# A helical minibinder against an Fe-S-cluster oxidoreductase

The target was an Fe-S-cluster oxidoreductase, or possibly one domain of it. Its site was largely helical, with nonpolar side chains (Trp20, Ile21, Phe134, Phe135, Ile138, Phe172) among charged ones (Asp17, Arg23, Lys27, Asp171), and two loops contributed Asp94 and Asp132.

Target sequence: METDLIKIKNLTKEKADENWIFRTFLKGYDNENLDSIVHKLFKQVSEAIDCTSCGNCCKEIQPILKKIDINKLSKSLHITPDQFITNYVNKDEDGDSRLYKLPCPFLKGNKCTEYESRPAACISYPHLDKKDFFFRLIGVVNNYSICPIVFNVYEGLKSELNSEFIDFMKDFG

The 81-residue binder faced this site with its second and fourth helices.

Starting binder sequence: SKLREALEYLLSEIMGIRGFKGKLVVRMLEYAAKELMKKKGMSQEEAIELISEFLKKAKKKKLSFKEIDIEMDKFVIRILQ

Predicted structure:
Amino acid sequence: METDLIKIKNLTKEKADENWIFRTFLKGYDNENLDSIVHKLFKQVSEAIDCTSCGNCCKEIQPILKKIDINKLSKSLHITPDQFITNYVNKDEDGDSRLYKLPCPFLKGNKCTEYESRPAACISYPHLDKKDFFFRLIGVVNNYSICPIVFNVYEGLKSELNSEFIDFMKDFG
Amino acid sequence: SKLREALEYLLSEIMGIRGFKGKLVVRMLEYAAKELMKKKGMSQEEAIELISEFLKKAKKKKLSFKEIDIEMDKFVIRILQ
């Protein structure tokens, strides 16, 4: 398991082409048990890595905020939902509401000051326990350099699927 | 395959991308087309047309290969929803 954020950042640069090619391989990997492999790796990695002491996703990721998330956070902060939207919410290019800046305004030290009112996106991050792993591939290459759990799950996939990936690479000569 | 050949032609015509990078993008496009056909019941022609629309947008935005990969996934997911 690798948990050193500096080393992960350096390995991300070193492995950039490999990661991009492997992502393409995964899209074409039509195996009914891919979710099972990912969920097993996620469980193993999550048991080995303490996310509550990291905080790096709060420094680097603007979570999507649904109406229920906005209502929970505004209540916790003792402001109206409209005040929360004005002060803390931006729309992204896709029209989704997101927290307005990085680092997260609720990050203090490496801990969330609104932990009990966390948005659903923060609760489920990095989303690797969810069904249909290919939906996770949207963020996985970007999250690879940010989250030690994503890094180690993705590297574990390379190990689990190594022979199939080698066969895929033969098409490229 | 007829699908891969059509996508190779389409990529060349719209973006002019060839070689190793072109081969990889064709795989991205082929996967996207197959997902649309499988899960939405599109004909091959309908899937190719949607991918053509995506590629024209990607060209206007001057997307890198990594950005094409990510944005194609977003495009497909929105259609499947």

All structures and effects described here came from computational prediction, not measurement. Every mutation was in the binder, and each variant was built from and compared with the current lead, the best design to that point.

1. K21F and K66R altered binder Lys21, which had no steady contact in helix 2, and Lys66, which lay against target Val141 from helix 4. The pair brought a predicted improvement in binding and became the current lead. Arg66 formed a salt bridge with target Asp17 and rested on Trp20, while Phe21 made no lasting contact. Arginine's flat, charged tip suits an acid beside an aromatic ring, although neither mutation was tested alone.

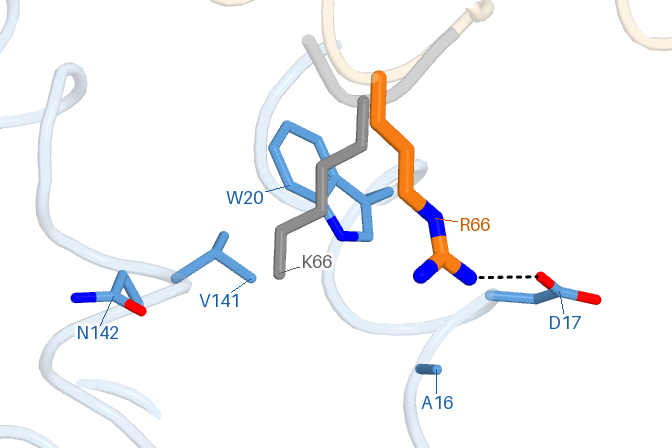
K66R near target Asp17, Trp20 and Val141, with the old side chain gray, the new one orange and target residues blue. In every panel, a dashed line is a polar contact in that particular model; the description keeps to bonds found in a majority of the models.

2. Y31F and R66K changed binder Tyr31, which lay in helix 2 across target Thr24, Lys27 and Gly28, and Arg66, the partner of Asp17 and Trp20. This variant seemed, in the model, to bind far less strongly than the current lead and was dropped. Phe31 touched target Lys27 and Phe134, Lys66 kept both partners, and binder Ile77 lost Ile138. These modest shifts did not explain so large a decline.

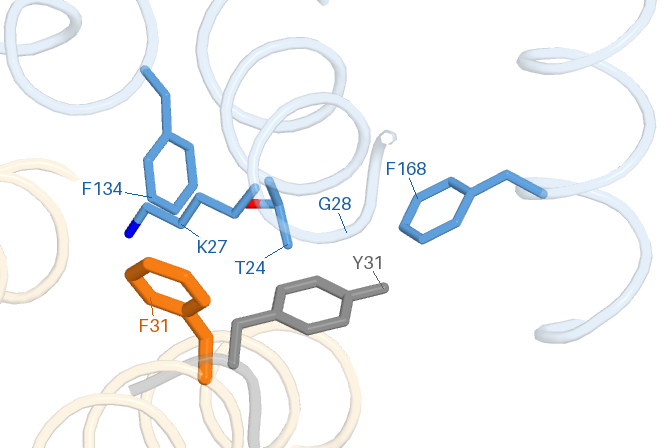
Y31F beside target Thr24, Lys27, Gly28 and Phe134.

3. F20I replaced binder Phe20, a helix 2 ring resting on target Ile21 and Phe172. The predicted interface was worse than the current lead's, which was retained. Ile20 reached only Phe172, so the shorter, branched side chain probably could not span both nonpolar partners.

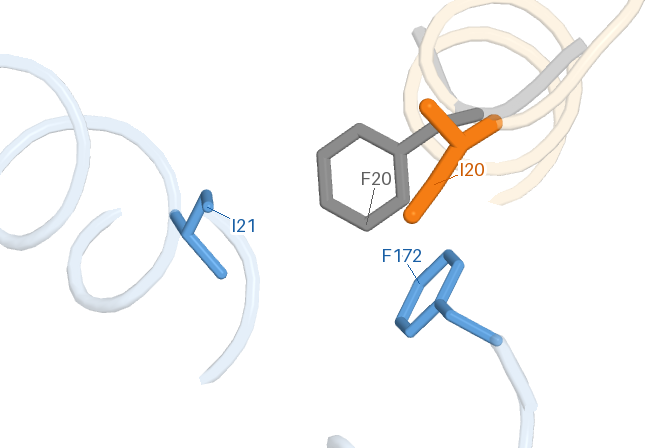
F20I beside target Ile21 and Phe172.

4. A32S added a hydroxyl to binder Ala32, a helix 2 residue with no steady target contact. Predicted affinity was roughly maintained, and the current lead stayed. Ser32 found no partner either, which probably accounted for the lack of effect.

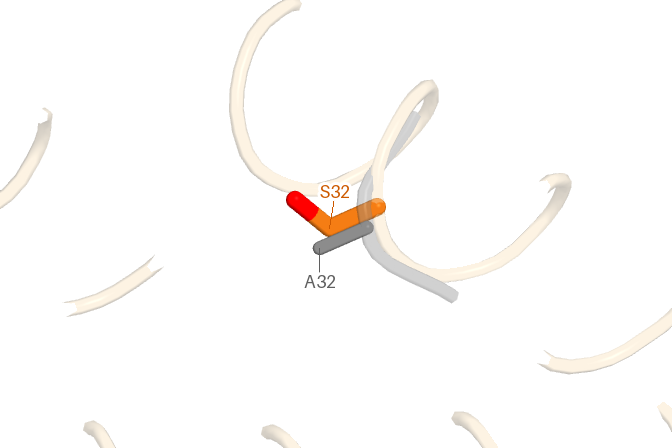
A32S, with no target residue close enough to be drawn.

5. Y31F, E35Q and F65I changed binder Tyr31, on target Thr24, Lys27 and Gly28, along with Glu35 (helix 2) and Phe65 (helix 4), neither then in steady contact. In short, binding was expected to be about the same, and none was kept. Phe31 again met Lys27 and Phe134, Gln35 grazed Phe134, and Ile65 stayed clear. Since Y31F was tolerated here, R66K became the likelier cause of the decline in variant 2, unless the other mutations were compensating.

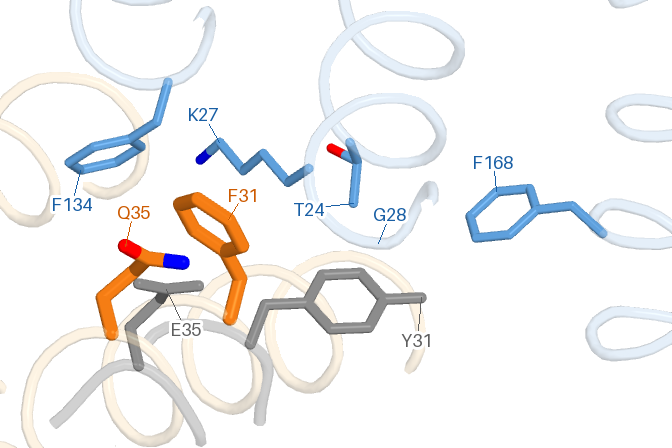
Y31F and E35Q with target Thr24, Lys27, Gly28 and Phe134.

6. R66M and D73E, both in helix 4, replaced binder Arg66, on target Asp17 and Trp20, and Asp73, which bridged Arg23 and Lys27 and touched Ile138. A large predicted decline in binding followed, and the pair was discarded. No reliable bound arrangement emerged. Methionine cannot form a salt bridge, and glutamate may have overreached the two basic residues, but the effects could not be separated.

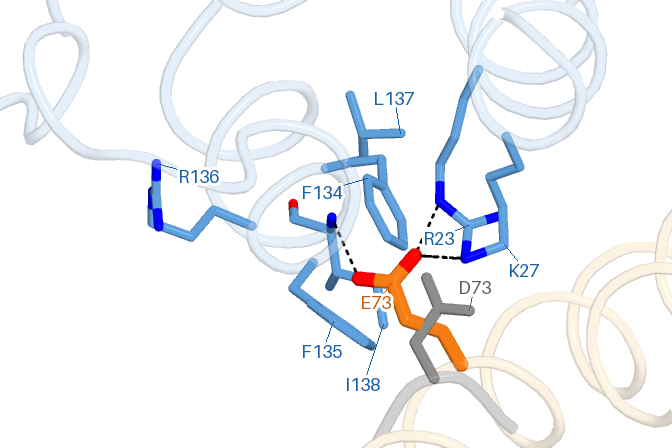
D73E near target Arg23, Lys27 and Ile138.

7. K23L and L24I altered neighbors in helix 2: binder Lys23 touched target Phe172, and Leu24 touched Ile21, Thr24 and Phe172. The variant was modelled as binding far less strongly than the current lead and was set aside. Its position on the target was uncertain. Losing a surface charge or adding a branch near the backbone could have disturbed this patch.

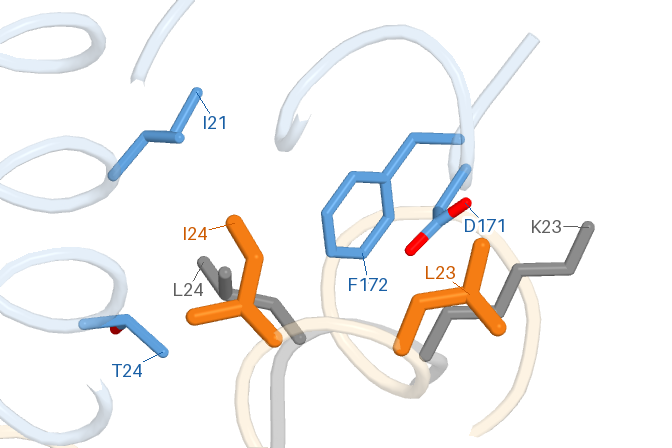
K23L and L24I laid onto the earlier design's pose, near target Ile21, Thr24 and Phe172.

8. M28Q and Y31D replaced binder Met28, which only brushed target Thr24 and Lys27 from helix 2, and Tyr31, which covered those residues and Gly28. The computed interface was far worse, leaving the current lead in place. The complex could not be modelled with confidence. A small, charged aspartate was probably a poor substitute for a ring lying flat on the target helix, though Gln28 may have contributed.

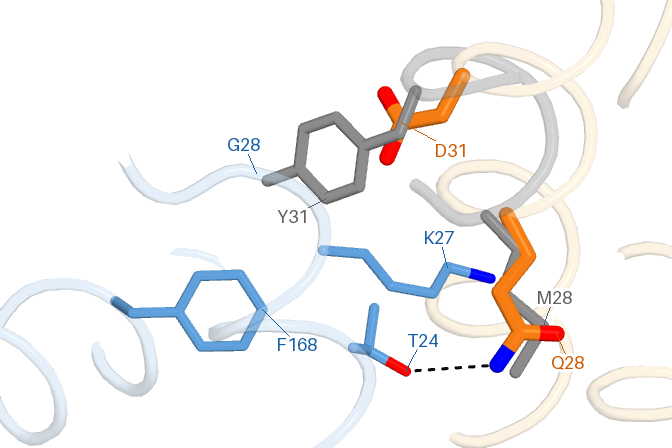
M28Q and Y31D with target Thr24, Lys27 and Gly28.

9. K23Q and L24G changed binder Lys23 and Leu24, which shared target Phe172, with Leu24 also on Ile21 and Thr24. Predicted affinity worsened sharply, and neither was kept. No dependable binding mode was found. Glycine removes the side chain and tends to loosen helices, a plausible cause that could not be separated from the loss of Lys23.

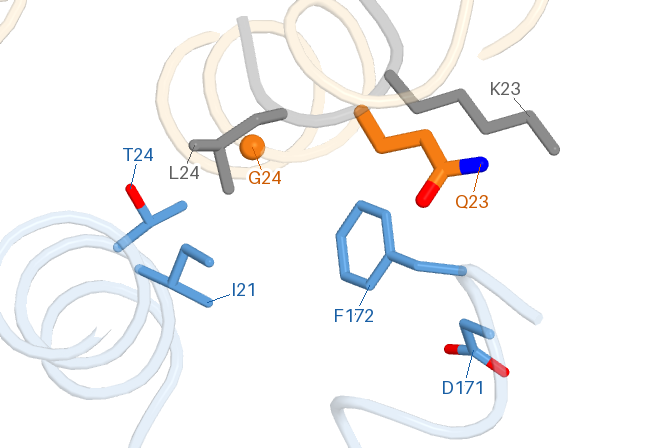
K23Q and L24G laid onto the earlier design's pose, near target Ile21, Thr24 and Phe172.

10. L24I and I77T altered binder Leu24, on target Ile21, Thr24 and Phe172, and Ile77, which met Phe135 and Ile138 from helix 4. The prediction, in brief, was much weaker binding, so the current lead stood. The binder had no well-defined placement. Threonine, smaller and more polar, may have suited that hydrophobic patch badly, but its effect was not isolated.

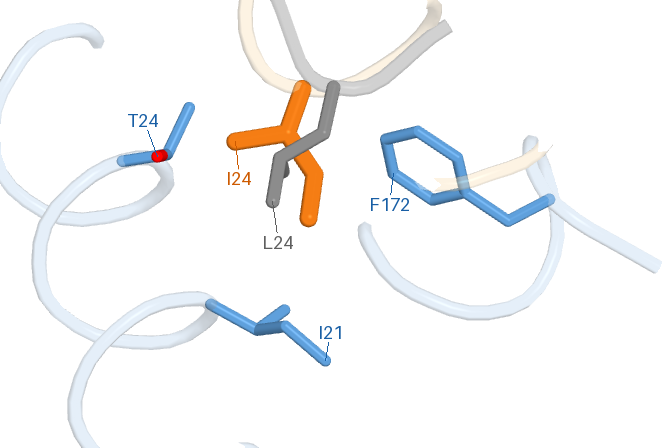
L24I laid onto the earlier design's pose, beside target Ile21, Thr24 and Phe172.

11. M28S shortened binder Met28, which had only skimmed target Thr24 and Lys27. This single mutation gave a predicted improvement in binding and became the current lead. Ser28 hydrogen-bonded to Lys27. Binder Phe21 gained Asp17 and Trp20, and Leu24 regained Trp20, while Ile70 and Leu80 lost contacts. The small polar side chain probably supplied a useful bond and let helix 2 settle closer.

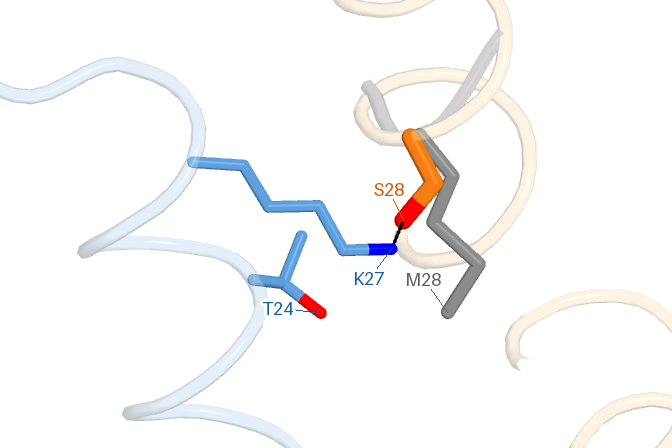
M28S beside target Thr24 and Lys27.

12. F65W, R66I and K74H changed helix 4, where binder Phe65 now touched target Trp20, Arg66 met Asp17 and Trp20, and Lys74 met Asp94 and Ile138. The variant appeared, by prediction, to bind far less strongly than the current lead and was dropped. No trustworthy complex resulted. Removing two positive charges that paired with aspartates was a likely cause, and the bulkier tryptophan may have added crowding.

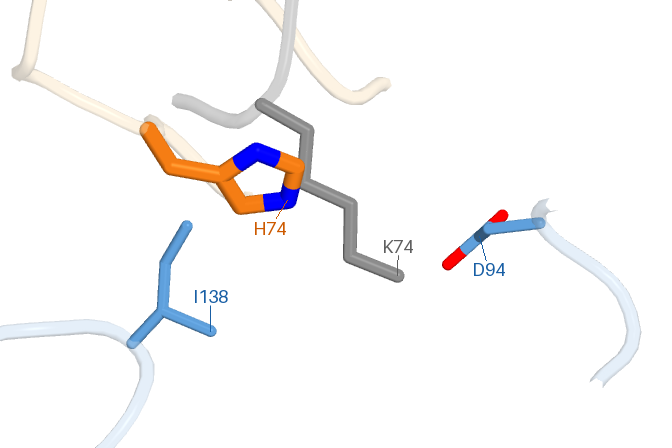
K74H laid onto the earlier design's pose, near target Asp94 and Ile138.

13. S28A, D69E and K74G replaced binder Ser28, bonded to target Lys27; Asp69, which engaged Trp20, Arg23 and Lys27 from helix 4; and Lys74, on Asp94 and Ile138. The modelled interface was far worse, and the current lead remained. Ala28 lost the hydrogen bond. Glu69 kept both salt bridges but traded Trp20 for a hydrogen bond to Thr24. Neither Gly74 nor binder Arg78 bridged Asp94. The decline may have reflected these losses together.

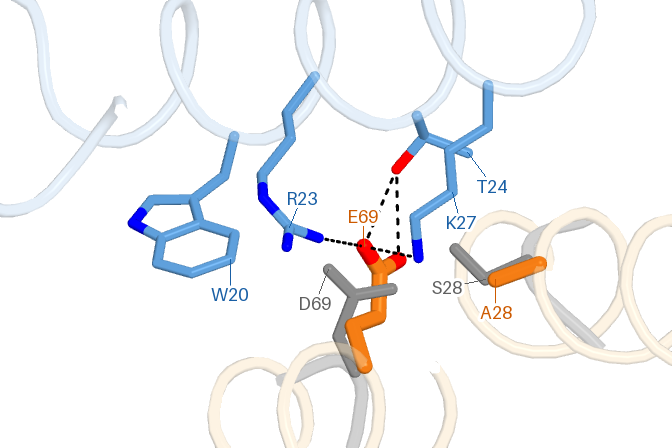
S28A and D69E with target Trp20, Arg23, Thr24 and Lys27.

14. F20I, S28Y and Y31Q altered binder Phe20, on target Ile21, Met169 and Phe172; Ser28, bonded to Lys27; and Tyr31, on Thr24, Lys27 and Gly28. Predicted affinity fell steeply, and the variant was abandoned. Its placement was unresolved. F20I had already been unfavorable alone, and crowding at position 28 or losing the ring at 31 probably added to the cost.

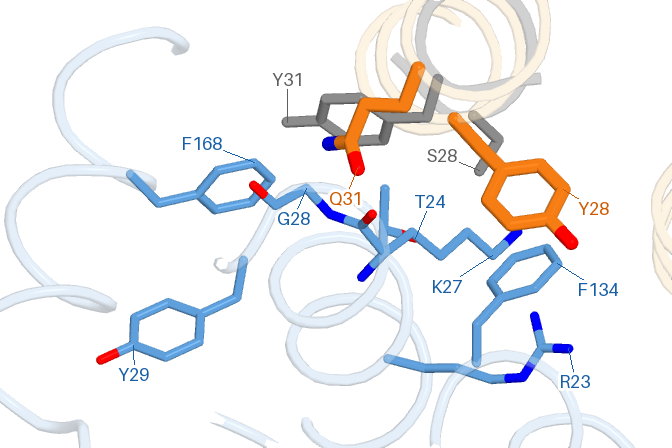
S28Y and Y31Q laid onto the earlier design's pose, near target Thr24, Lys27 and Gly28.

15. A32S and K39R changed binder Ala32 and Lys39, both in helix 2 and without steady contacts. Put briefly, better binding was predicted, and this became the current lead. Ser32 hydrogen-bonded to target Lys27, and Arg39 formed a salt bridge with Asp132. A32S had been neutral in variant 4, so the gain may have come from arginine's longer reach, or from Ser32 finding a partner once Met28 was gone.

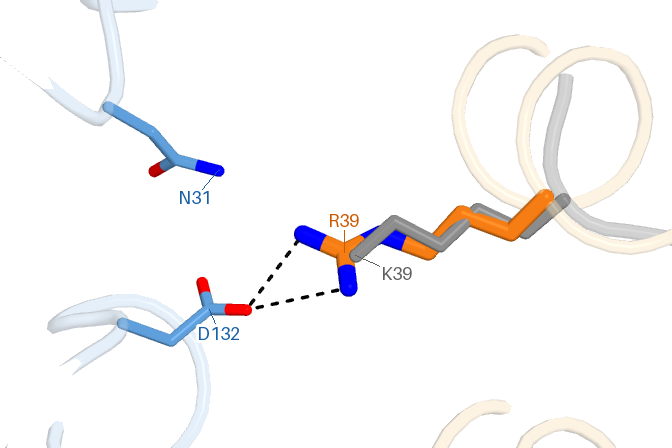
K39R near target Asn31 and Asp132.

16. L24I, E35Q and L80I replaced binder Leu24, on target Ile21, Thr24 and Phe172; Glu35, which grazed Asn31; and Leu80, which had no steady contact in helix 4. They produced a predicted improvement in binding and were all carried forward. Ile24 added Trp20 to its partners, Gln35 rested on Phe134, and Ile80 brushed Phe134 and Phe135. Broader nonpolar contact may have helped, though no one mutation could be credited. The declines in variants 7 and 10 therefore probably arose from K23L and I77T, or from the earlier background.

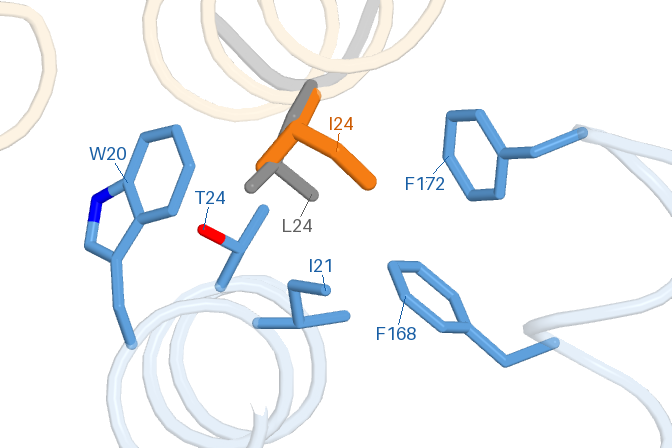
L24I among target Trp20, Ile21, Thr24 and Phe172.

Variant 16 was the best design overall, carrying K21F, L24I, M28S, A32S, E35Q, K39R, K66R and L80I. It had a confidently modelled interface and was predicted to bind far better than the starting design.

Final binder sequence: SKLREALEYLLSEIMGIRGFFGKIVVRSLEYSAKQLMKRKGMSQEEAIELISEFLKKAKKKKLSFREIDIEMDKFVIRIIQ

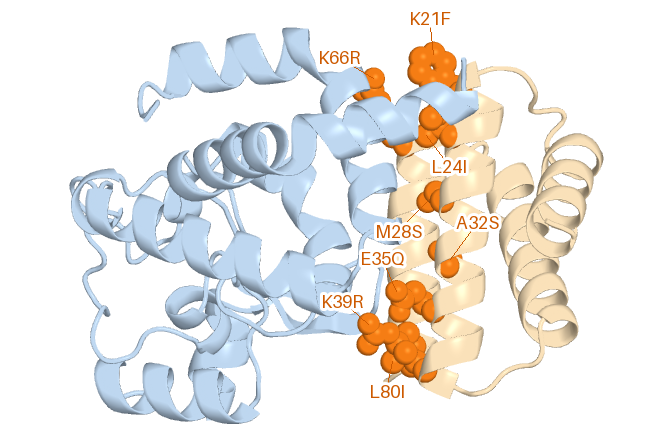
The final complex, with the target pale blue, the binder pale orange and side chains that differ from the start as orange spheres.

The predictions favored nonpolar cover for two target patches. Binder Phe20 and a leucine or isoleucine at 24 covered the patch around target Ile21 and Phe172, while binder Ile77 covered Phe134, Phe135 and Ile138. An aromatic ring at binder position 31 lay over target Thr24, Lys27 and Gly28.

Polar partners completed the favored interface. Target Lys27 took hydrogen bonds from small serines at 28 and 32 and shared binder Asp73 with Arg23, while binder Asp69 bonded to Trp20. Binder Arg66, Arg39 and Arg27 paired with target Asp17, Asp132 and Asp171, respectively, and Lys74 and Arg78 with Asp94.

The clearest thing to avoid was isoleucine in place of binder Phe20. The predictions also disfavored variants that replaced Lys23, Arg66 or Lys74, lengthened Asp69 or Asp73, put glycine at 24 or threonine at 77, placed tyrosine at 28 or removed the ring at 31, although those warnings all came from combined mutations.